Q: What surface of the target does this antibody Fv cover? The target is a DUF488 family protein from Lactobacillaceae.

Target: MVYMVKIERIYGTESKGYRILIDSLWPRGVSKEKAAIDLWAKDIAPSADLRKQFYDHDIDEMAFRAIYLTELSSNPASKDFLQTLRDHEDSVLLYAAKDDHENNAKVLADYLKRQGFDFSKNEPEKEPDKDDQESKI

Starting Fv: VH: QVQLQQPGAELVKPGASVRLSCKASGYVSTNERVYWVRQRPGQGLQSIGGIKRSKGKTNFNERFKTKATLTVDKSSSIAYLQLNSLTSEDSAVYYCTRLVVRRTSRTKQYWGQGTLVTVSA VL: DIQMTQTTSSLSASLGDRVTISCRASQDVKAYLNWYQQKPDGTVKLLIYYVPISSSGVSSRFSGSGSGTDYSLTIKNLEQEDIATYFCQQRRNKRWTFGGGTKLEIK

Here is the predicted structure of the unmutated complex.
Amino acid sequence: MVYMVKIERIYGTESKGYRILIDSLWPRGVSKEKAAIDLWAKDIAPSADLRKQFYDHDIDEMAFRAIYLTELSSNPASKDFLQTLRDHEDSVLLYAAKDDHENNAKVLADYLKRQGFDFSKNEPEKEPDKDDQESKI
Amino acid sequence: QVQLQQPGAELVKPGASVRLSCKASGYVSTNERVYWVRQRPGQGLQSIGGIKRSKGKTNFNERFKTKATLTVDKSSSIAYLQLNSLTSEDSAVYYCTRLVVRRTSRTKQYWGQGTLVTVSA
Amino acid sequence: DIQMTQTTSSLSASLGDRVTISCRASQDVKAYLNWYQQKPDGTVKLLIYYVPISSSGVSSRFSGSGSGTDYSLTIKNLEQEDIATYFCQQRRNKRWTFGGGTKLEIK
């Protein structure tokens, strides 16, 4: 069985489905009402200790990736997270910042691919700043 | 390429102190950490502690907290380990090692050749 | 401090062999596990860091694996230059601790 998942930045996206925030902190400038988050999966984000070591330049990105994958494999919350994804064939994983959070999201995506999930491209949606007066309603 | 230069040997008397040097040849970052590891005859590696060059902040394994002092000379790229109140149990080879961590590259770790400290009456 | 145990103190093998060296931590080190090679002349070299990552310039014949408290170093296609003592080390915290070492000899 192939499970399809989307992964996107939370800013500027309107993708529908089961919307999951994967950051450890709530994104700045995002109201809970407007974001329409169905699940805040902060327990599967990188640990505070791991984030601190990376911020302090004590580890490189390769080490960060290896440690985060290990955290995901041994984290009890990972079982619940995987089940949530299996229960919703239309899940959208959302992250805030481009730098560190995008790196976390890439590692999480690699973990999920190992668990049998596949990732769809976000290409079915048109760019929102195009002129679409003909297509409304 | 970084190479770490350490004196080959030190002969000291019980109760005395010794200060071991570790000089880097080549460029090192001010955020680099220098660690010290000893190896007693016929035994494995034992960590002593480390020091961050930029701020001089130290950490020690518990058994060395009162035995050892770590310092750096920022102007000369030399790190120092001072050992106090030496006994025969302190006879060992003392290595310095330096980690170079960069965000997008593999971490590199450089080791000195070690200083043989002999504590003898 | 976290105790690191290498129950095999020495190991003999033939050129071309595959060997595996075991390391056990007294508590979960969460992949903060490194491997070092110490040549007979005392020279120490980082081989593997944070479980699977090869250090720069290290042959692909060396690989690290494991999780939790149990870790291993595998050396395949043994060469004469592999005569050394191999140490595991945890970096789960700043109080590094090493295993007792496993001496590898070639028959």

A: It covers an acidic loop and the flanking helices. All structures and binding effects here come from computational prediction, not measurement. Binder residues are marked HC (heavy chain) or LC (light chain), and unmarked residues are the target's. Numbering is sequential along each chain. Each step modifies the template, the best design so far.

Q: I need a binder at least as good as the start. Does HC S105->G with LC Y49->F and LC Y50->H clear that bar?

A: No, it is predicted to fall far short. In the template, LC Y49 hydrogen-bonds to D60, LC Y50 lies against I59, A63 and I67, and HC S105 grazes D60. The variant has no reliable pose, so its contacts are unknown.

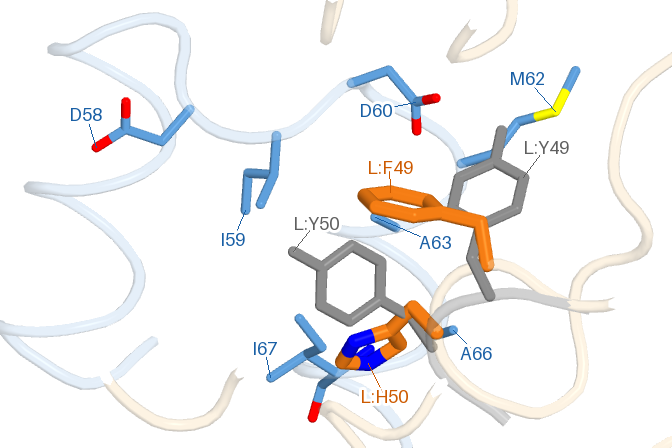
LC Y49->F and LC Y50->H near D60, A63 and I67, with old side chains gray, new ones orange and target residues blue. The close-ups each come from a single predicted structure, whose polar contacts are dashed; only those that persist from model to model count as bonds in the text.

Q: With HC N31->Y, HC L99->I, HC S105->Q and LC S54->L, would you call the binder stronger or weaker?

A: Stronger, by prediction, and this becomes the template. HC Q105 in CDR-H3 brushes M62 as well as D60, while the other three positions make no steady contact before or after. The contacts hardly explain the gain.

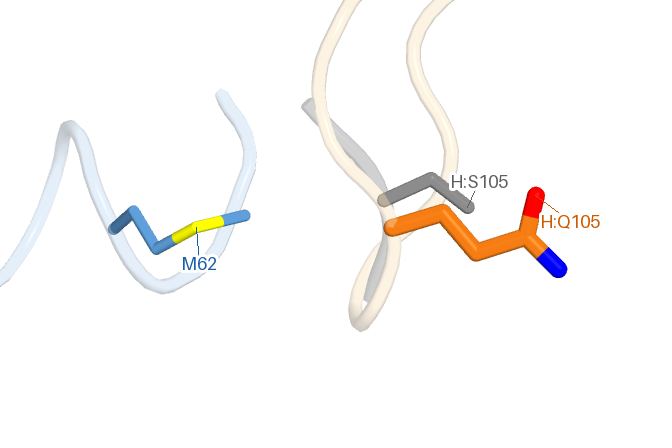
HC S105->Q beside target M62.

Q: Is it true that LC Y49->F with LC I53->L leaves binding unaffected?

A: No, predicted binding drops. Lacking the hydroxyl, LC F49 loses the D60 hydrogen bond and rests on A63. LC residue 53 trades M62 for A66, the pose shifts, and HC V101 also leaves D60. A looser hold on that aspartate is a plausible cause.

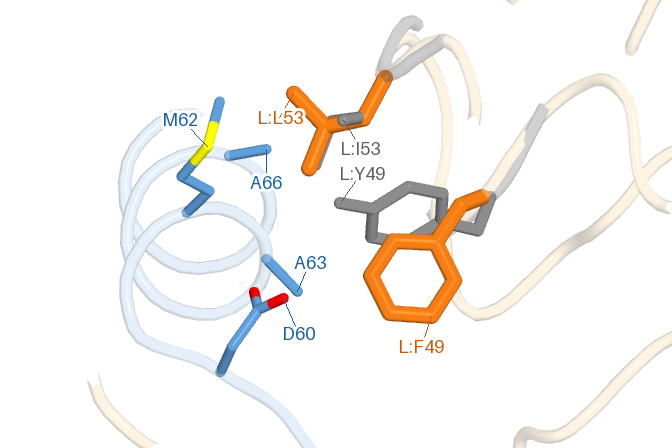
LC Y49->F and LC I53->L near D60, M62, A63 and A66.

Q: Does HC R33->H with LC V51->L strengthen or weaken the complex?

A: It strengthens the modelled complex, and both mutations are kept. HC R33 in CDR-H1 forms a salt bridge with D58, which histidine only skims, and LC residue 51 has no steady contact either way. That bridge appears dispensable, but the improvement is unexplained.

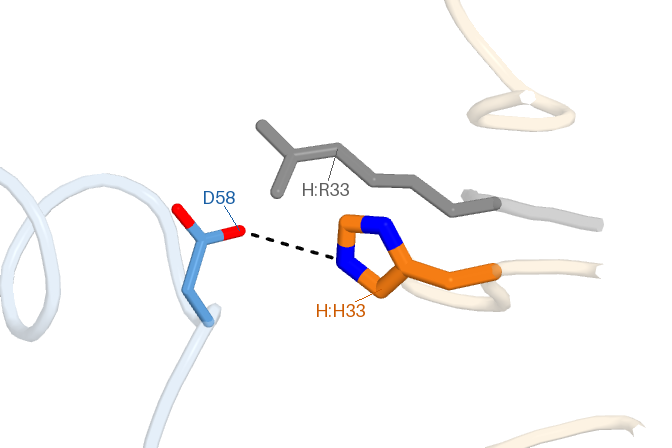
HC R33->H beside target D58.

Q: Does HC R106->K with LC Y49->F at least match the template?

A: No, it falls short in the prediction. HC residue 106 still rests on M62, but LC F49 cannot hydrogen-bond to D60. The pose shifts, adding HC contacts with D56, K136 and I137 while losing LC contacts with A63 and T70. The missing hydroxyl is again a suspect.

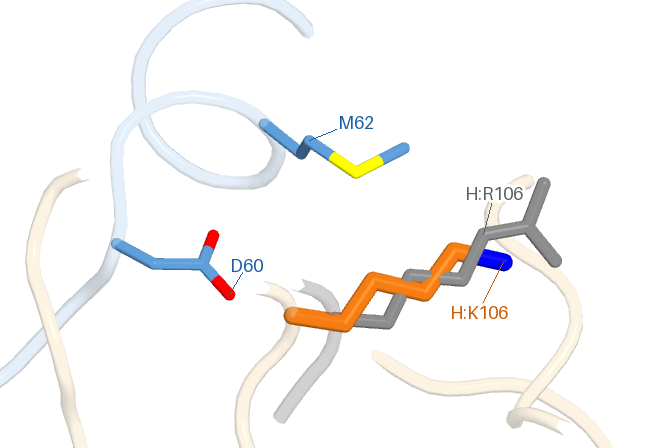
HC R106->K near target D60 and M62.

Q: Would HC Y31->G, LC Y49->G and LC I53->T make a stronger or weaker binder?

A: Much weaker, as modelled. The glycines remove the packing of HC Y31 on H57, present in this template, and the bond from LC Y49 to D60. LC T53 scarcely reaches M62, where isoleucine covers both M62 and A63, and HC V101 loses D60. Stripping so much side-chain surface probably outweighs a salt bridge gained between LC R92 and D49.

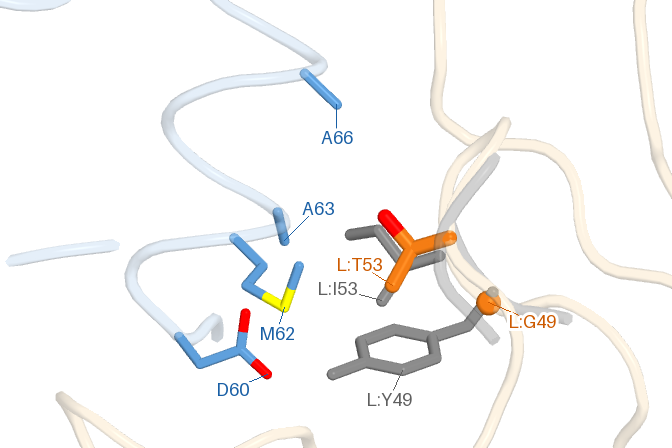
LC Y49->G and LC I53->T near D60, M62 and A63.

Q: Would binding be unaffected by HC V28->T, HC R103->K and HC Q105->E?

A: Yes, predicted binding is essentially unaffected, so the template stays. HC K103 loses arginine's salt bridge to E61 but keeps the backbone bond to it, the packing on F54 and E61, and the bridge to D100. Lysine seems an adequate substitute. HC E105 touches the target only lightly, and HC residue 28 makes no steady contact.

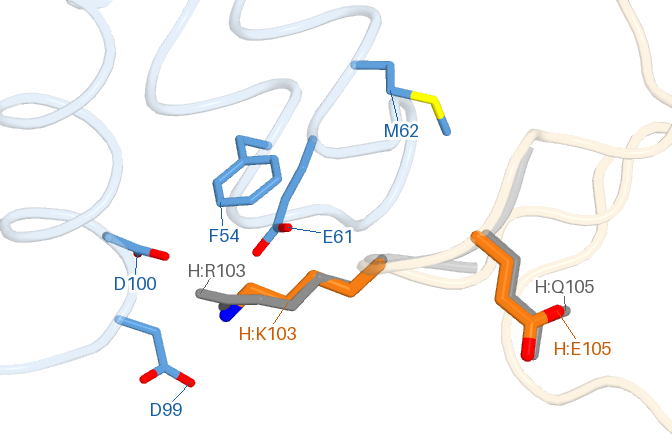
HC R103->K and HC Q105->E near F54, E61, M62 and D100.

Q: Do HC V101->Y, HC R103->Y and HC T107->Y strengthen or weaken the complex?

A: They weaken it greatly in the prediction, leaving no trustworthy pose. In the template, HC V101 fits against the loop from H57 to D60, HC R103 pairs with acidic residues, and HC T107 hydrogen-bonds to D60. Three bulky rings in CDR-H3 may crowd this fit while removing a useful charge.

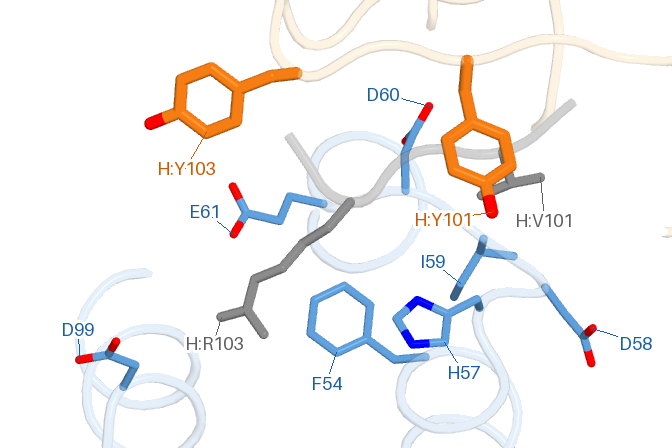
HC V101->Y and HC R103->Y near F54 and target residues H57 to E61.

Q: Is HC R106->K with LC Y49->H at least as good as the template?

A: No, its computed binding falls far short. HC K106 keeps M62, but LC H49 merely grazes D60, and LC I53 loses A63. New HC contacts with D56 and D129 do not compensate. Only LC residue 49 differs from the earlier step containing HC K106, so histidine appears to suit this framework position even less than phenylalanine.

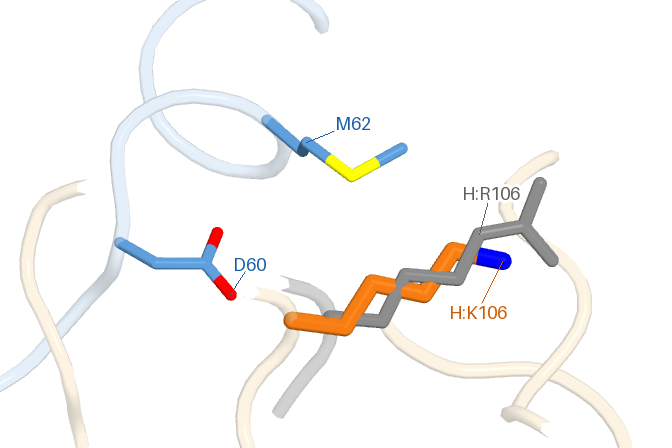
HC R106->K beside target D60 and M62.

Q: If HC Y31->L, HC V101->I and LC Y50->R are made, is the binder stronger or weaker?

A: It is predicted to be far weaker, with no dependable pose. The original HC residues lean on the loop around H57, and LC Y50 in CDR-L2 covers nonpolar I59, A63 and I67. Arginine may suit that patch poorly despite the acidic surroundings, though its effect is not isolated.

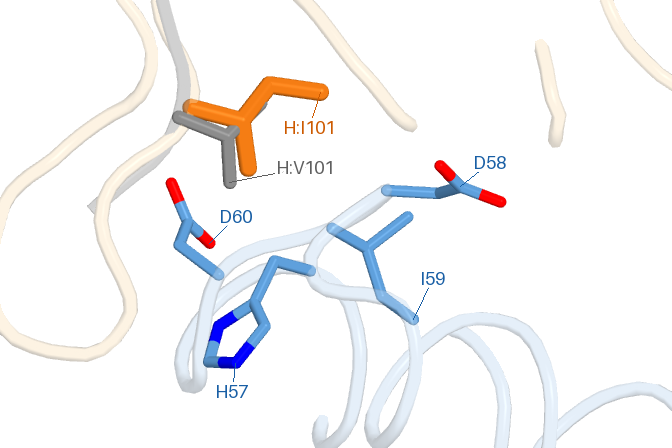
HC V101->I beside H57, D58, I59 and D60.

Q: Do HC Y31->L, LC Y32->D and LC Y50->R leave binding unchanged?

A: No, expected binding drops sharply, and the pose is again uncertain. LC Y32 in CDR-L1 normally hydrogen-bonds to Q53 and lies against I67, a dual role that short, charged aspartate is unlikely to fill. The two mutations shared with the previous step could also be responsible.

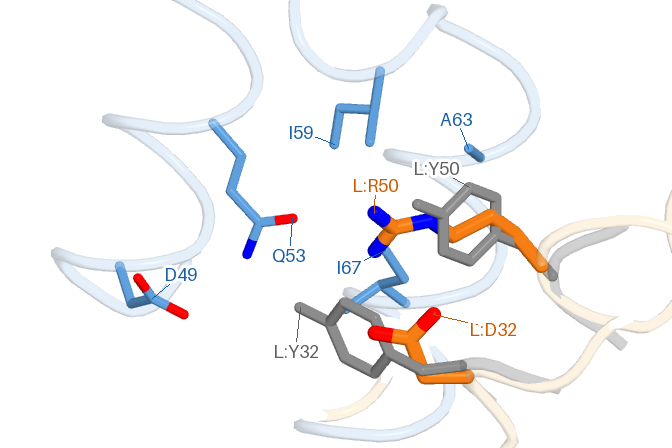
LC Y32->D and LC Y50->R near Q53, I59, A63 and I67.

Q: Do HC R103->K, HC Q109->E and LC K30->G strengthen or weaken the complex?

A: They strengthen the predicted complex, giving a new template. HC K103 keeps F54 and the E61 backbone bond, swaps salt bridges with E61 and D100 for one with D129, and adds contacts with H57 and D132. HC residues 26 to 28 engage the target's tail from S135 to I137, partly through backbone bonds, while LC contacts with A63 and T70 are lost. HC residue 109 still lacks steady contact, and LC residue 30 still grazes T70. Since the same lysine appears in an earlier neutral step, it cannot take sole credit.

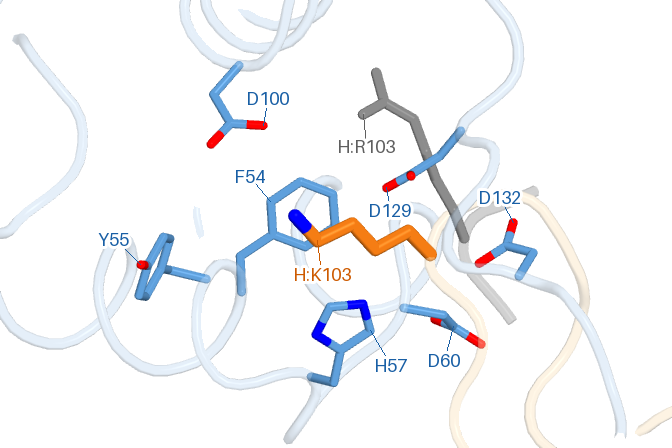
HC R103->K among F54, H57, D100, D129 and D132.

Q: Does HC K52->A with HC K103->E clear the bar this template sets?

A: No, it is predicted to miss by a wide margin. Alanine in CDR-H2 gives up the D58 salt bridge and the bond to D56's backbone. HC E103 loses lysine's contacts and only brushes target K106. The pose shifts and the backbone bonds to the tail disappear. Losing two positive charges and adding a negative one probably suits this acidic surface badly.

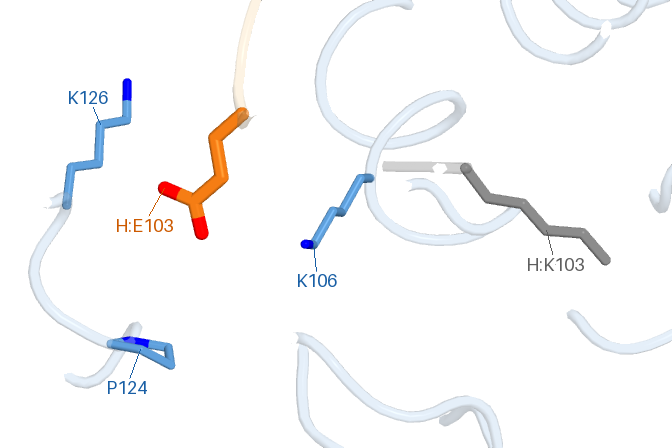
HC K103->E with target K106, P124 and K126.

Q: With HC Y27->F, HC R102->K, LC Y32->L and LC Y49->K, is the result stronger or weaker?

A: Far weaker in the prediction, without a credible pose. In the template, HC Y27 rests on S135 and K136, HC R102 forms a salt bridge with E134, and the two LC tyrosines hydrogen-bond to Q53 and D60. Replacing those two rings is the larger chemical change, but the blame cannot be divided.

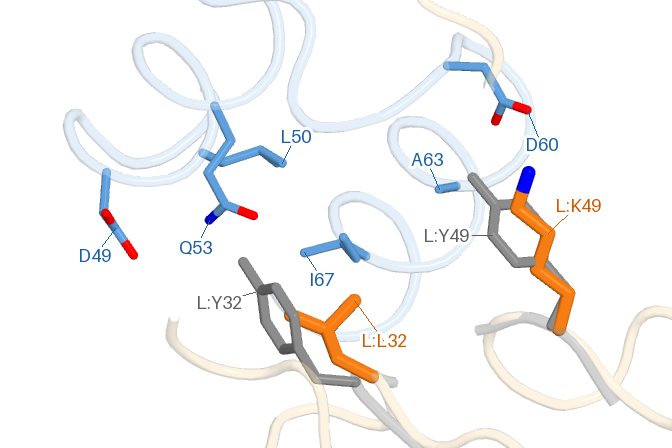
LC Y32->L and LC Y49->K near Q53, D60, A63 and I67.

Q: Which design is best overall?

A: The one carrying HC N31->Y, HC R33->H, HC L99->I, HC R103->K, HC S105->Q, HC Q109->E, LC K30->G, LC V51->L and LC S54->L. It is predicted to bind far better than the start, with a confidently modelled interface.

Final Fv: VH: QVQLQQPGAELVKPGASVRLSCKASGYVSTYEHVYWVRQRPGQGLQSIGGIKRSKGKTNFNERFKTKATLTVDKSSSIAYLQLNSLTSEDSAVYYCTRIVVRKTQRTKEYWGQGTLVTVSA VL: DIQMTQTTSSLSASLGDRVTISCRASQDVGAYLNWYQQKPDGTVKLLIYYLPILSSGVSSRFSGSGSGTDYSLTIKNLEQEDIATYFCQQRRNKRWTFGGGTKLEIK

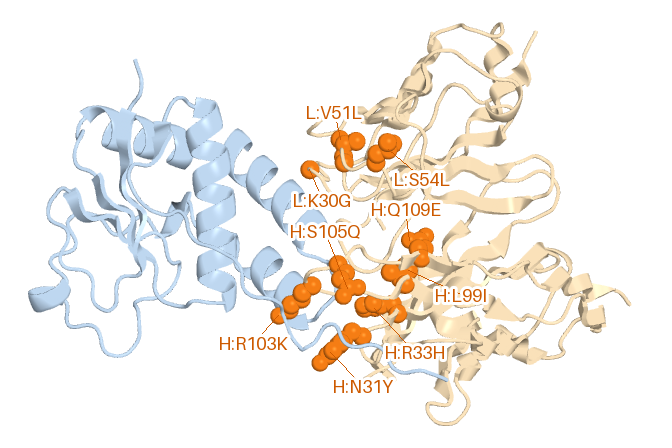
The final complex, with the target pale blue, the binder pale orange and mutated side chains as orange spheres.

Q: What does this target want from a binder?

A: The predictions favor hydrogen bonds to D60 from LC Y49 and HC T107, compact HC V101 against the loop, and LC Y32 and LC Y50 over the patch around I67. They favor positive side chains at HC 52, 102 and 103, facing D58, E134 and D129, and CDR-H1 backbone bonds to the tail.

They disfavor replacing those LC tyrosines, crowding CDR-H3 with rings, or making HC 103 acidic. Every step combines mutations, so these preferences for single positions remain inferences.